Nanobody variants against a Corallococcus DUF1579 domain-containing protein

The surface covered by this nanobody was a patch of strands and loops on a DUF1579 domain-containing protein from Corallococcus, where aromatic side chains lay among polar and charged ones.

The target, possibly one domain of the full protein: MSQERLQQSLSAGPHHLLSRLVGTWEGVARTWFQPDKLEDESPISGTFRSVLDGRYVVHEYTSAMGGKPLSGIATLGYHLDGRQFTLSWVDTFHVGTDIMSLLGEPGVSDSISVTGSYYTGEQTPRWGWRVDIEVAGPDALVITHFNIEPGAEPQKAIEIQYKRRG

The starting nanobody: EVQLLESGGGLVQPGGSLRLSCAASGFTVSFYWMSWVRQAPGKGPEWVSGIDPYNGNAYYAASVKGRFTISRDNSKNTLYLQMNSLRAEDTAVYYCARGRGGLQLGGLIPRGQGTLVTVSS

Structure prediction before any mutation:
């Protein structure tokens, strides 16, 4: 019964959507610290690997910021009972030594949208963070990150335009 | 209590240089991402430079890269911004802040009173 639910998800459900990310990807990462001012544009190279019998995909990548190398790891899943995508993200520049946890309900399209929050300092409010992953075609992914000041509209912070390389 | 005191601003001609200082108290500068942020008259705040506490890497906004250098002196608990080849568009009040990146990246708190830099042709 629970094995049947996972297999259905793998064949036609949220886990199938995750499986479509699998591959080797190269592209460009663009970073904004202010809404209308591009602060960095760097190459990015990454892989999405299926792990644990298709329950998760792991995105491992290398890129740069200001000419200095950075790297990160994100683990994506879908919680069958909770009916939501899950994402855990670490990154040497954007996250530092924290682990960011993000959750999101499935939408009606071929995209994943997850939201979480991050530490901003002692006695300061946590800020929001959203990650949108769009399967823009069989060989194209767009990953967009949004920084969310409490009570404010999300602002684009990172955009990754990936092309499949294998 | 956390305090940041900026100094070193002034009037300078284009092509000139200034060195800004940020004396910190109430925390250890080397334990945190530290940034310089500027605000020109009539404009919103702009992130200028930052330094990563874990590896010491320095980062710069595209508008200042190659002209400005961020550094710190941990024995004096002080952050610096060396500004060379100054241009009129660098005119602003400069603030140091605890936090990475621009104002959208949260945690550019606390920041000091600022120090005015005027580049006049």
């Amino acid at each position: 019964m629970s094995q049947e639910r996972l297999q259905q998800s793998l064949s036609a459900g949220p886990h199938h959507l995750l499986s479509r990310l699998v591959g080797t990807w190269e592209g460009v990462a663009r970073t904004w610290f202010q809404p209308d001012k591009l602060e960095d544009e760097s190459p990015i190279s990454g892989t999405f690997r299926s792990v644990l019998d298709g329950r998760y995909v792991v995105h491992e990548y290398t890129s740069a910021m200001g000419g200095k190398p950075l790297s990160g790891i994100a683990t994506l899943g879908y919680h069958l009972d909770g009916r939501q995508f899950t994402l855990s993200w670490v990154d040497t520049f954007h996250v530092g030594t924290d682990i960011m946890s993000l959750l999101g309900e499935p939408g009606v399209s071929d995209s994943i949208s997850v939201t979480g929050s991050y530490y901003t300092g002692e006695q300061t409010p946590r800020w929001g963070w959203r990650v949108d992953i769009e399967v823009a075609g069989p060989d194209a992914l767009v990953i967009t990150h949004f920084n969310i000041e409490p009570g404010a509209e999300p602002q684009k912070a990172i955009e990754i335009q990936y092309k499949r390389r294998g | 209590e956390v305090q940041l005191l900026e100094s070193g601003g002034g009037l300078v001609q284009p092509g000139g240089s200034l060195r800004l200082s940020c004396a910190a108290s109430g925390f250890t500068v080397s334990f945190y991402w530290m940034s310089w942020v500027r605000q020109a008259p009539g404009k919103g705040p702009e992130w200028v430079s930052g330094i990563d506490p874990y590896n010491g890497n320095a980062y710069y906004a595209a508008s200042v890269k190659g002209r400005f250098t961020i550094s710190r002196d941990n024995s004096k608990n002080t952050l610096y911004l060396q500004m060379n080849s100054l241009r009129a568009e660098d005119t602003a009040v400069y603030y140091c802040a605890r936090g990475r990146g621009g104002l959208q990246l949260g945690g550019l708190i606390p920041r000091g009173q600022g120090t005015l830099v005027t580049v006049s042709s």

Every structure and binding outcome here was computed, and nothing was measured. Numbering is sequential along each chain and follows no antibody scheme.

At the start, binder W33 and Y59 lay against target F93, and binder W47 against target F33. Binder E46 formed a salt bridge with target K37, while binder R100 hydrogen-bonded to the backbone of target H94.

The first variant combined Y54→K in CDR2 with L103→I in CDR3. The tyrosine had grazed target T97, and the leucine target F33 and W127. Predicted affinity went down. The binder could not be placed reliably, so neither edit could be singled out.

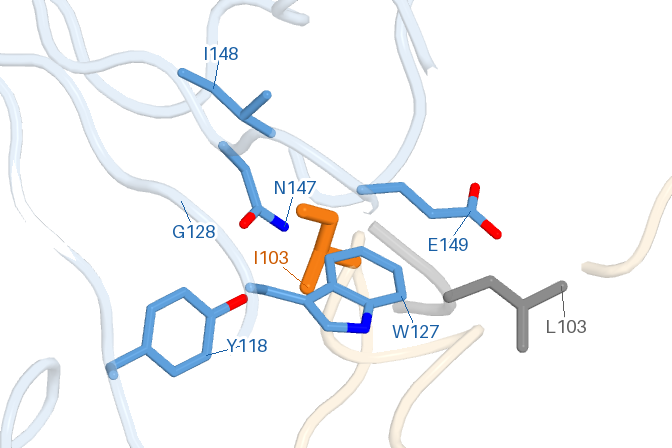
L103→I laid onto the earlier pose, with the old side chain gray, the new one orange and target residues, including Y118, W127 and N147, blue. Here and below, any dashes link polar atoms that lie close in one sampled model; the text follows the consensus of the predictions, so the two can differ.

G106→M replaced a CDR3 glycine that had brushed target Y118, T120 and W127. This form was predicted to perform on a par with the running best and was not kept. The methionine found no lasting partner. In a shifted pose, binder W47 gained packing with target E39 while binder E46 lost it with target Q34, perhaps an even trade.

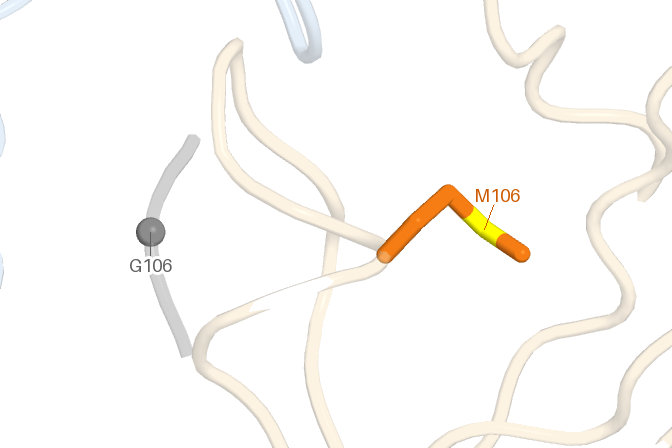
G106→M, with the old binder laid onto the new pose and no target residue near enough to draw.

Y54→G and Y59→V removed two CDR2 rings. Y54 had only skimmed target T97, whereas Y59 had rested against target K68 and F93. Modelled recognition of the target was poorer, and no dependable pose emerged. Lost packing at 59 was a plausible cause, though this pair did not isolate it.

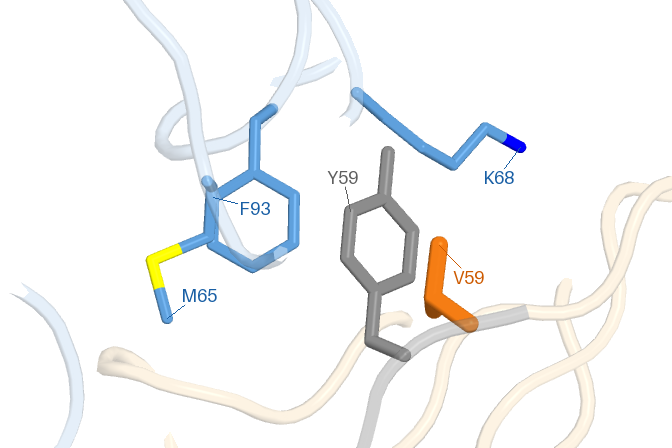
Y59→V beside target M65, K68 and F93.

I109→R put a positive charge on a CDR3 position that had lightly touched target T124. With this edit, the complex was expected to be more stable, and it became the running best. The arginine held no consistent contact, but binder L105 now packed against target W127, suggesting an indirect effect through the loop.

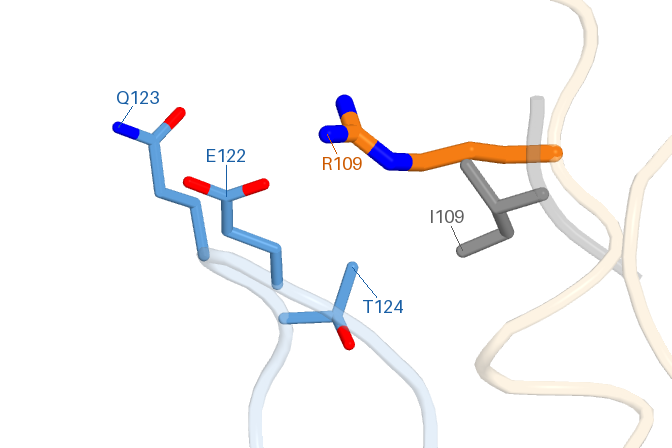
I109→R near target E122, Q123 and T124.

Y54→H, G101→T and L103→V came together. In the running best, Y54 lay against target T97 and G101 grazed target F33, while L103 packed with target H94 and W129 and made a backbone hydrogen bond to target Y118. Computed affinity fell. The histidine still met T97, and the threonine only brushed target F33 and F93. The valine touched F33, H94 and W129 but lacked the bond to Y118, a loss that may have contributed.

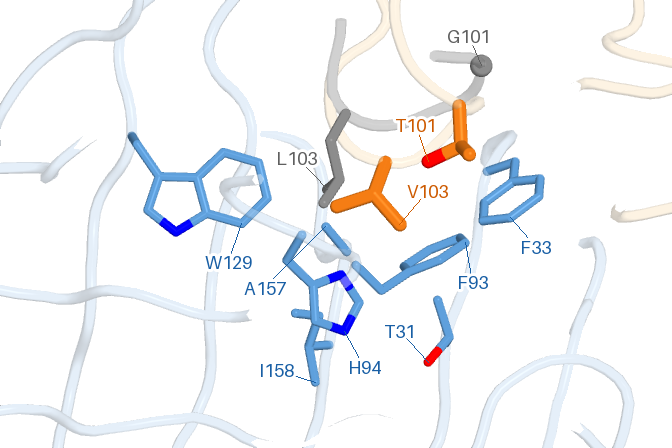
L103→V and G101→T among target residues including F33, F93, H94 and W129.

Y59→R alone replaced the ring that sat against target M65, K68 and F93. This form was predicted to perform far worse than the running best, and its position on the target was uncertain. Arginine probably could not match the ring's fit against methionine and phenylalanine, and it would bring positive charge close to a lysine.

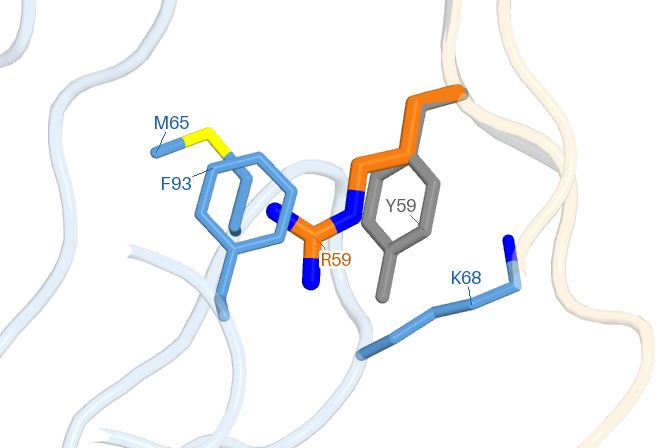
Y59→R laid onto the earlier pose, beside target M65, K68 and F93.

Y59→Q changed the same tyrosine, together with G106→V at a glycine that had skimmed target T120 and W127. Predicted recognition was far poorer, with no trustworthy placement. Glutamine is neutral, which hinted that losing the ring mattered regardless of charge, although the valine may have shared the blame.

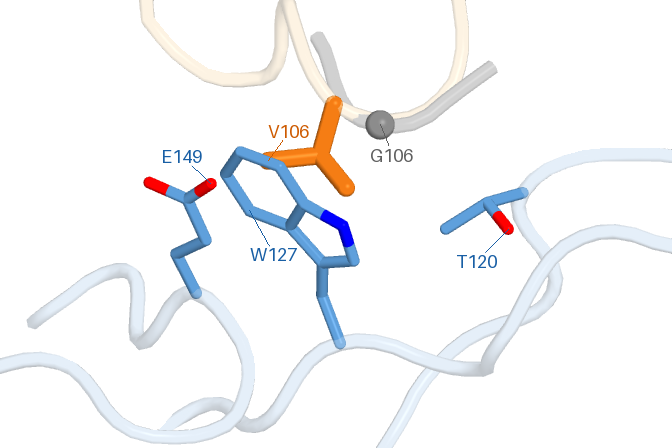
G106→V laid onto the earlier pose, near target T120, W127 and E149.

G101→N was paired with the reversion R109→I. The glycine had grazed target F33, and the arginine had no regular partner. With both edits, the modelled complex was more stable, and both were carried forward. In a shifted pose, the asparagine packed against target Y118 and the isoleucine brushed target T124. Binder Y54 gained a hydrogen bond to target T97, and binder R100 exchanged a bond to the target F93 backbone for packing with target Y119 and T120. Some other contacts lapsed, so the benefit may have come from the rearrangement as a whole.

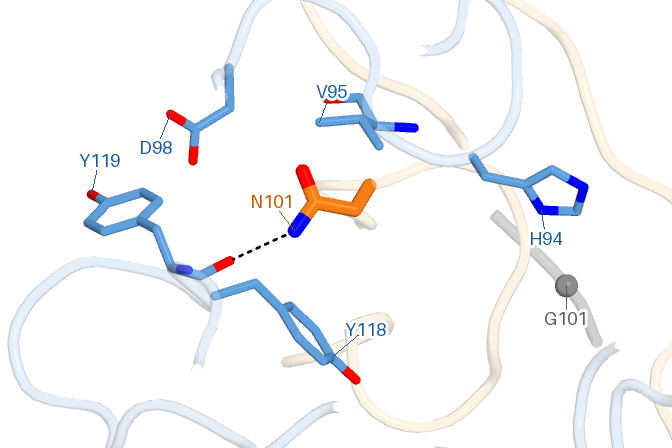
G101→N near target H94, V95, Y118 and Y119, with the old binder laid onto the new pose.

Y54→L, R100→H and G102→T followed. Y54 had hydrogen-bonded to target T97, R100 had lain along target Y119 and T120, and G102 had bonded backbone to backbone with target F93. Predicted affinity dropped. The leucine kept the packing with T97 but had no hydroxyl to bond with, the histidine met target H94, and the threonine merely grazed target F33. The missing hydrogen bonds offered a likely explanation.

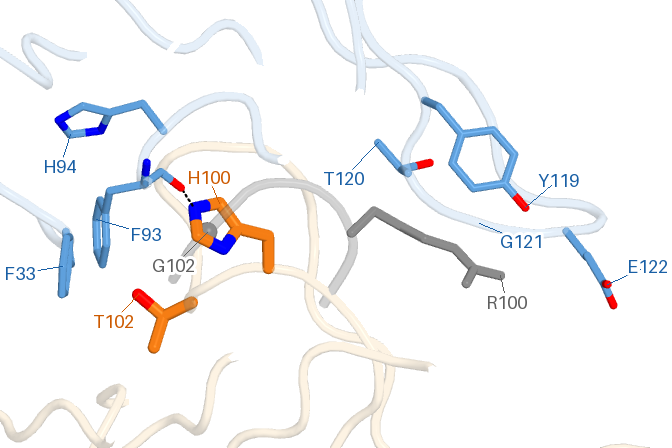
R100→H and G102→T with target residues including F33, F93, H94 and Y119.

R100→H was next combined with A58→T and G106→M. Besides the arginine's contacts with target Y119 and T120, A58 in CDR2 had made a backbone hydrogen bond to target K68, and G106 had brushed target W127 and N147. This form was predicted to outperform the running best and replaced it. The threonine kept the bond, the histidine rested on T120, and the methionine lightly touched target F33 and Q34. These contacts did not explain the gain, and no single edit could be credited.

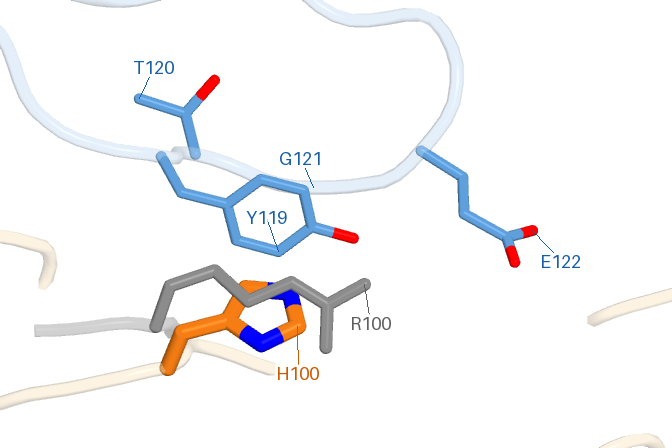
R100→H beside target Y119, T120, G121 and E122.

Y59→V was then made by itself, where the tyrosine still met target M65, K68 and F93. Computed recognition was far poorer, and the binder had no well-defined pose. A small hydrophobic side chain apparently could not span the surface that the ring had covered.

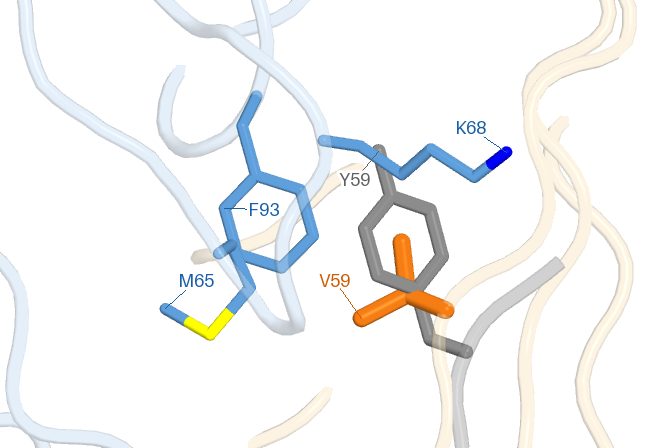
Y59→V with target M65, K68 and F93.

I109→R was tried again, at an isoleucine that now had no persistent target contact. With the arginine, the complex was expected to be more stable, and the edit was kept. The pose shifted, and this time R109 formed a salt bridge with target E149. Binder N101 and G102 gained hydrogen bonds to the backbones of target Y119 and H94, respectively, and binder L103 reached target W89. The charge pair plausibly helped seat the whole loop.

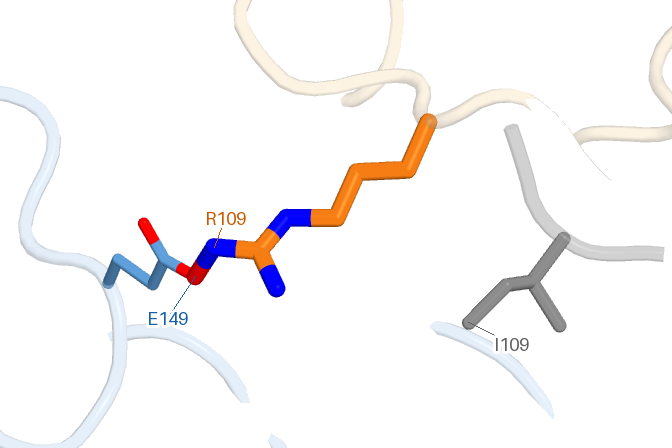
I109→R and target E149, with the old binder laid onto the new pose.

N101→Y and R109→Y replaced the asparagine that touched target V95 and bonded to target Y119, and the arginine paired with target E149. Predicted affinity declined. Y101 packed broadly against target V95, D98, Y118 and Y119 and hydrogen-bonded to D98, but Y109 found no stable partner. The salt bridge was gone, as were the bonds from binder G102 and Q104 to the backbones of target H94 and T120. Those losses seemed to outweigh the added packing.

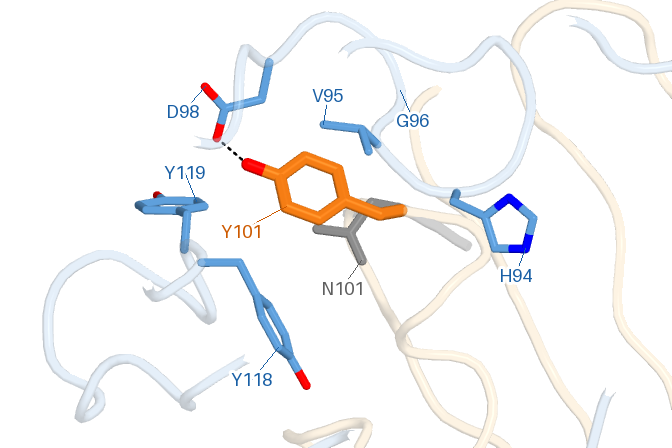
N101→Y among target residues including V95, D98, Y118 and Y119.

Another variant joined N101→Y to Y59→K and L103→T. N101 had met target V95 and Y119, and Y59 target M65, K68 and F93. L103 had nestled among target W89, H94, Y118 and W129, bonding backbone to backbone with H94. Modelled recognition was far poorer, and no reliable pose remained. Putting polar side chains on two largely hydrophobic patches was a likely cause, though the effects could not be separated.

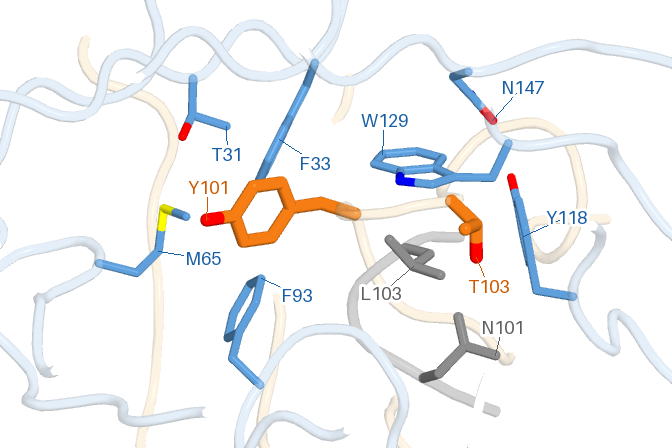
L103→T and N101→Y laid onto the earlier pose, near target residues including F33, F93, Y118 and W129.

R109→L changed only the residue bridging to target E149. With leucine there, the complex was expected to be less stable. The leucine made no sustained contact, binder N101 and G102 lost their bonds to target Y119 and H94, and binder M106 came away from target W129. This supported the inference that the salt bridge steadied CDR3 in this pose.

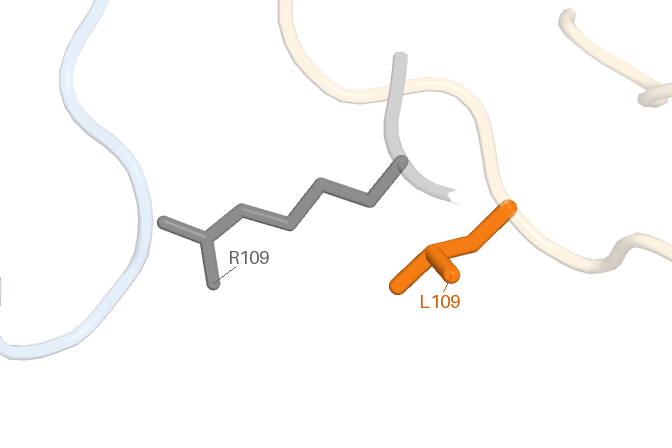
R109→L, with the old binder laid onto the new pose and no target residue within drawing range.

D52→N in CDR2 came with G102→A. The aspartate had grazed target T92, and the glycine had bonded through its backbone to those of target F93 and H94. This form was predicted to perform about as well as the running best, which stayed in place. The asparagine still grazed T92. The alanine packed against both F93 and H94 but kept only the H94 bond. Binder Y54 gained contact with target G96 while binder L105 and M106 lost contacts, so the changes may have cancelled.

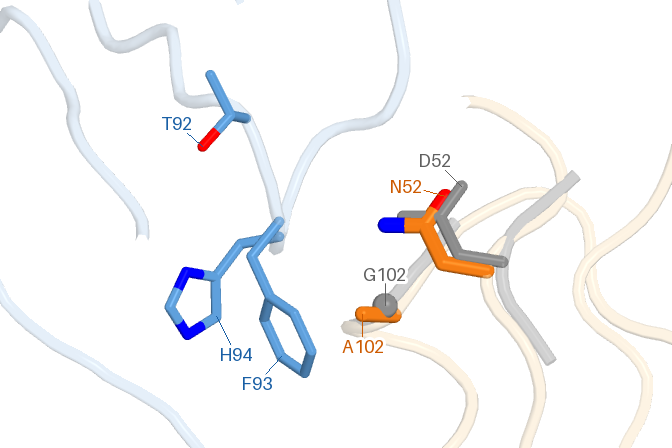
G102→A and D52→N beside target T92, F93 and H94.

The best design overall carried A58→T, R100→H, G101→N, G106→M and I109→R, and its predicted binding was far better than that of the start.

Its sequence: EVQLLESGGGLVQPGGSLRLSCAASGFTVSFYWMSWVRQAPGKGPEWVSGIDPYNGNTYYAASVKGRFTISRDNSKNTLYLQMNSLRAEDTAVYYCARGHNGLQLMGLRPRGQGTLVTVSS

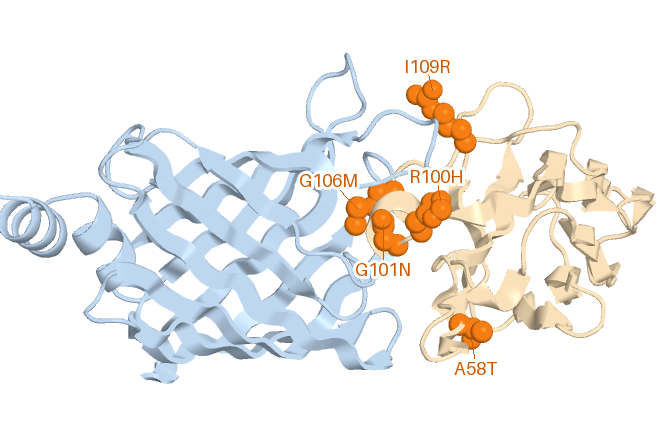
The whole final complex, with the target pale blue, the binder pale orange and side chains that differ from the start as orange spheres.

The predictions most clearly favored tyrosine at binder position 59, against target M65, K68 and F93. Every variant that replaced it fared worse, and arginine or valine alone was enough for a large loss. They also favored arginine at 109, which paired with target E149 in the final pose, although its contacts depended on the rest of the design and one improved variant had dropped it. Binder W33 and W47 covered target F93 and F33, and binder E46 paired with target K37, but none of these was varied.

Within CDR3, the favored design had leucine at 103 among target W89, H94, Y118 and W129, asparagine at 101 bonding to the target Y119 backbone, and a small residue at 102 bonding to the backbone around target H94. Binder H100 lay against target Y119 and G121, and binder M106 against target F33, W129 and I158. These preferences were less certain, since they came mostly from combined edits, and methionine at 106 had made no clear difference alone. The predictions argued against removing the ring at 59, placing β-branched side chains at 103, or trading the loop's salt bridge and backbone hydrogen bonds for extra bulk.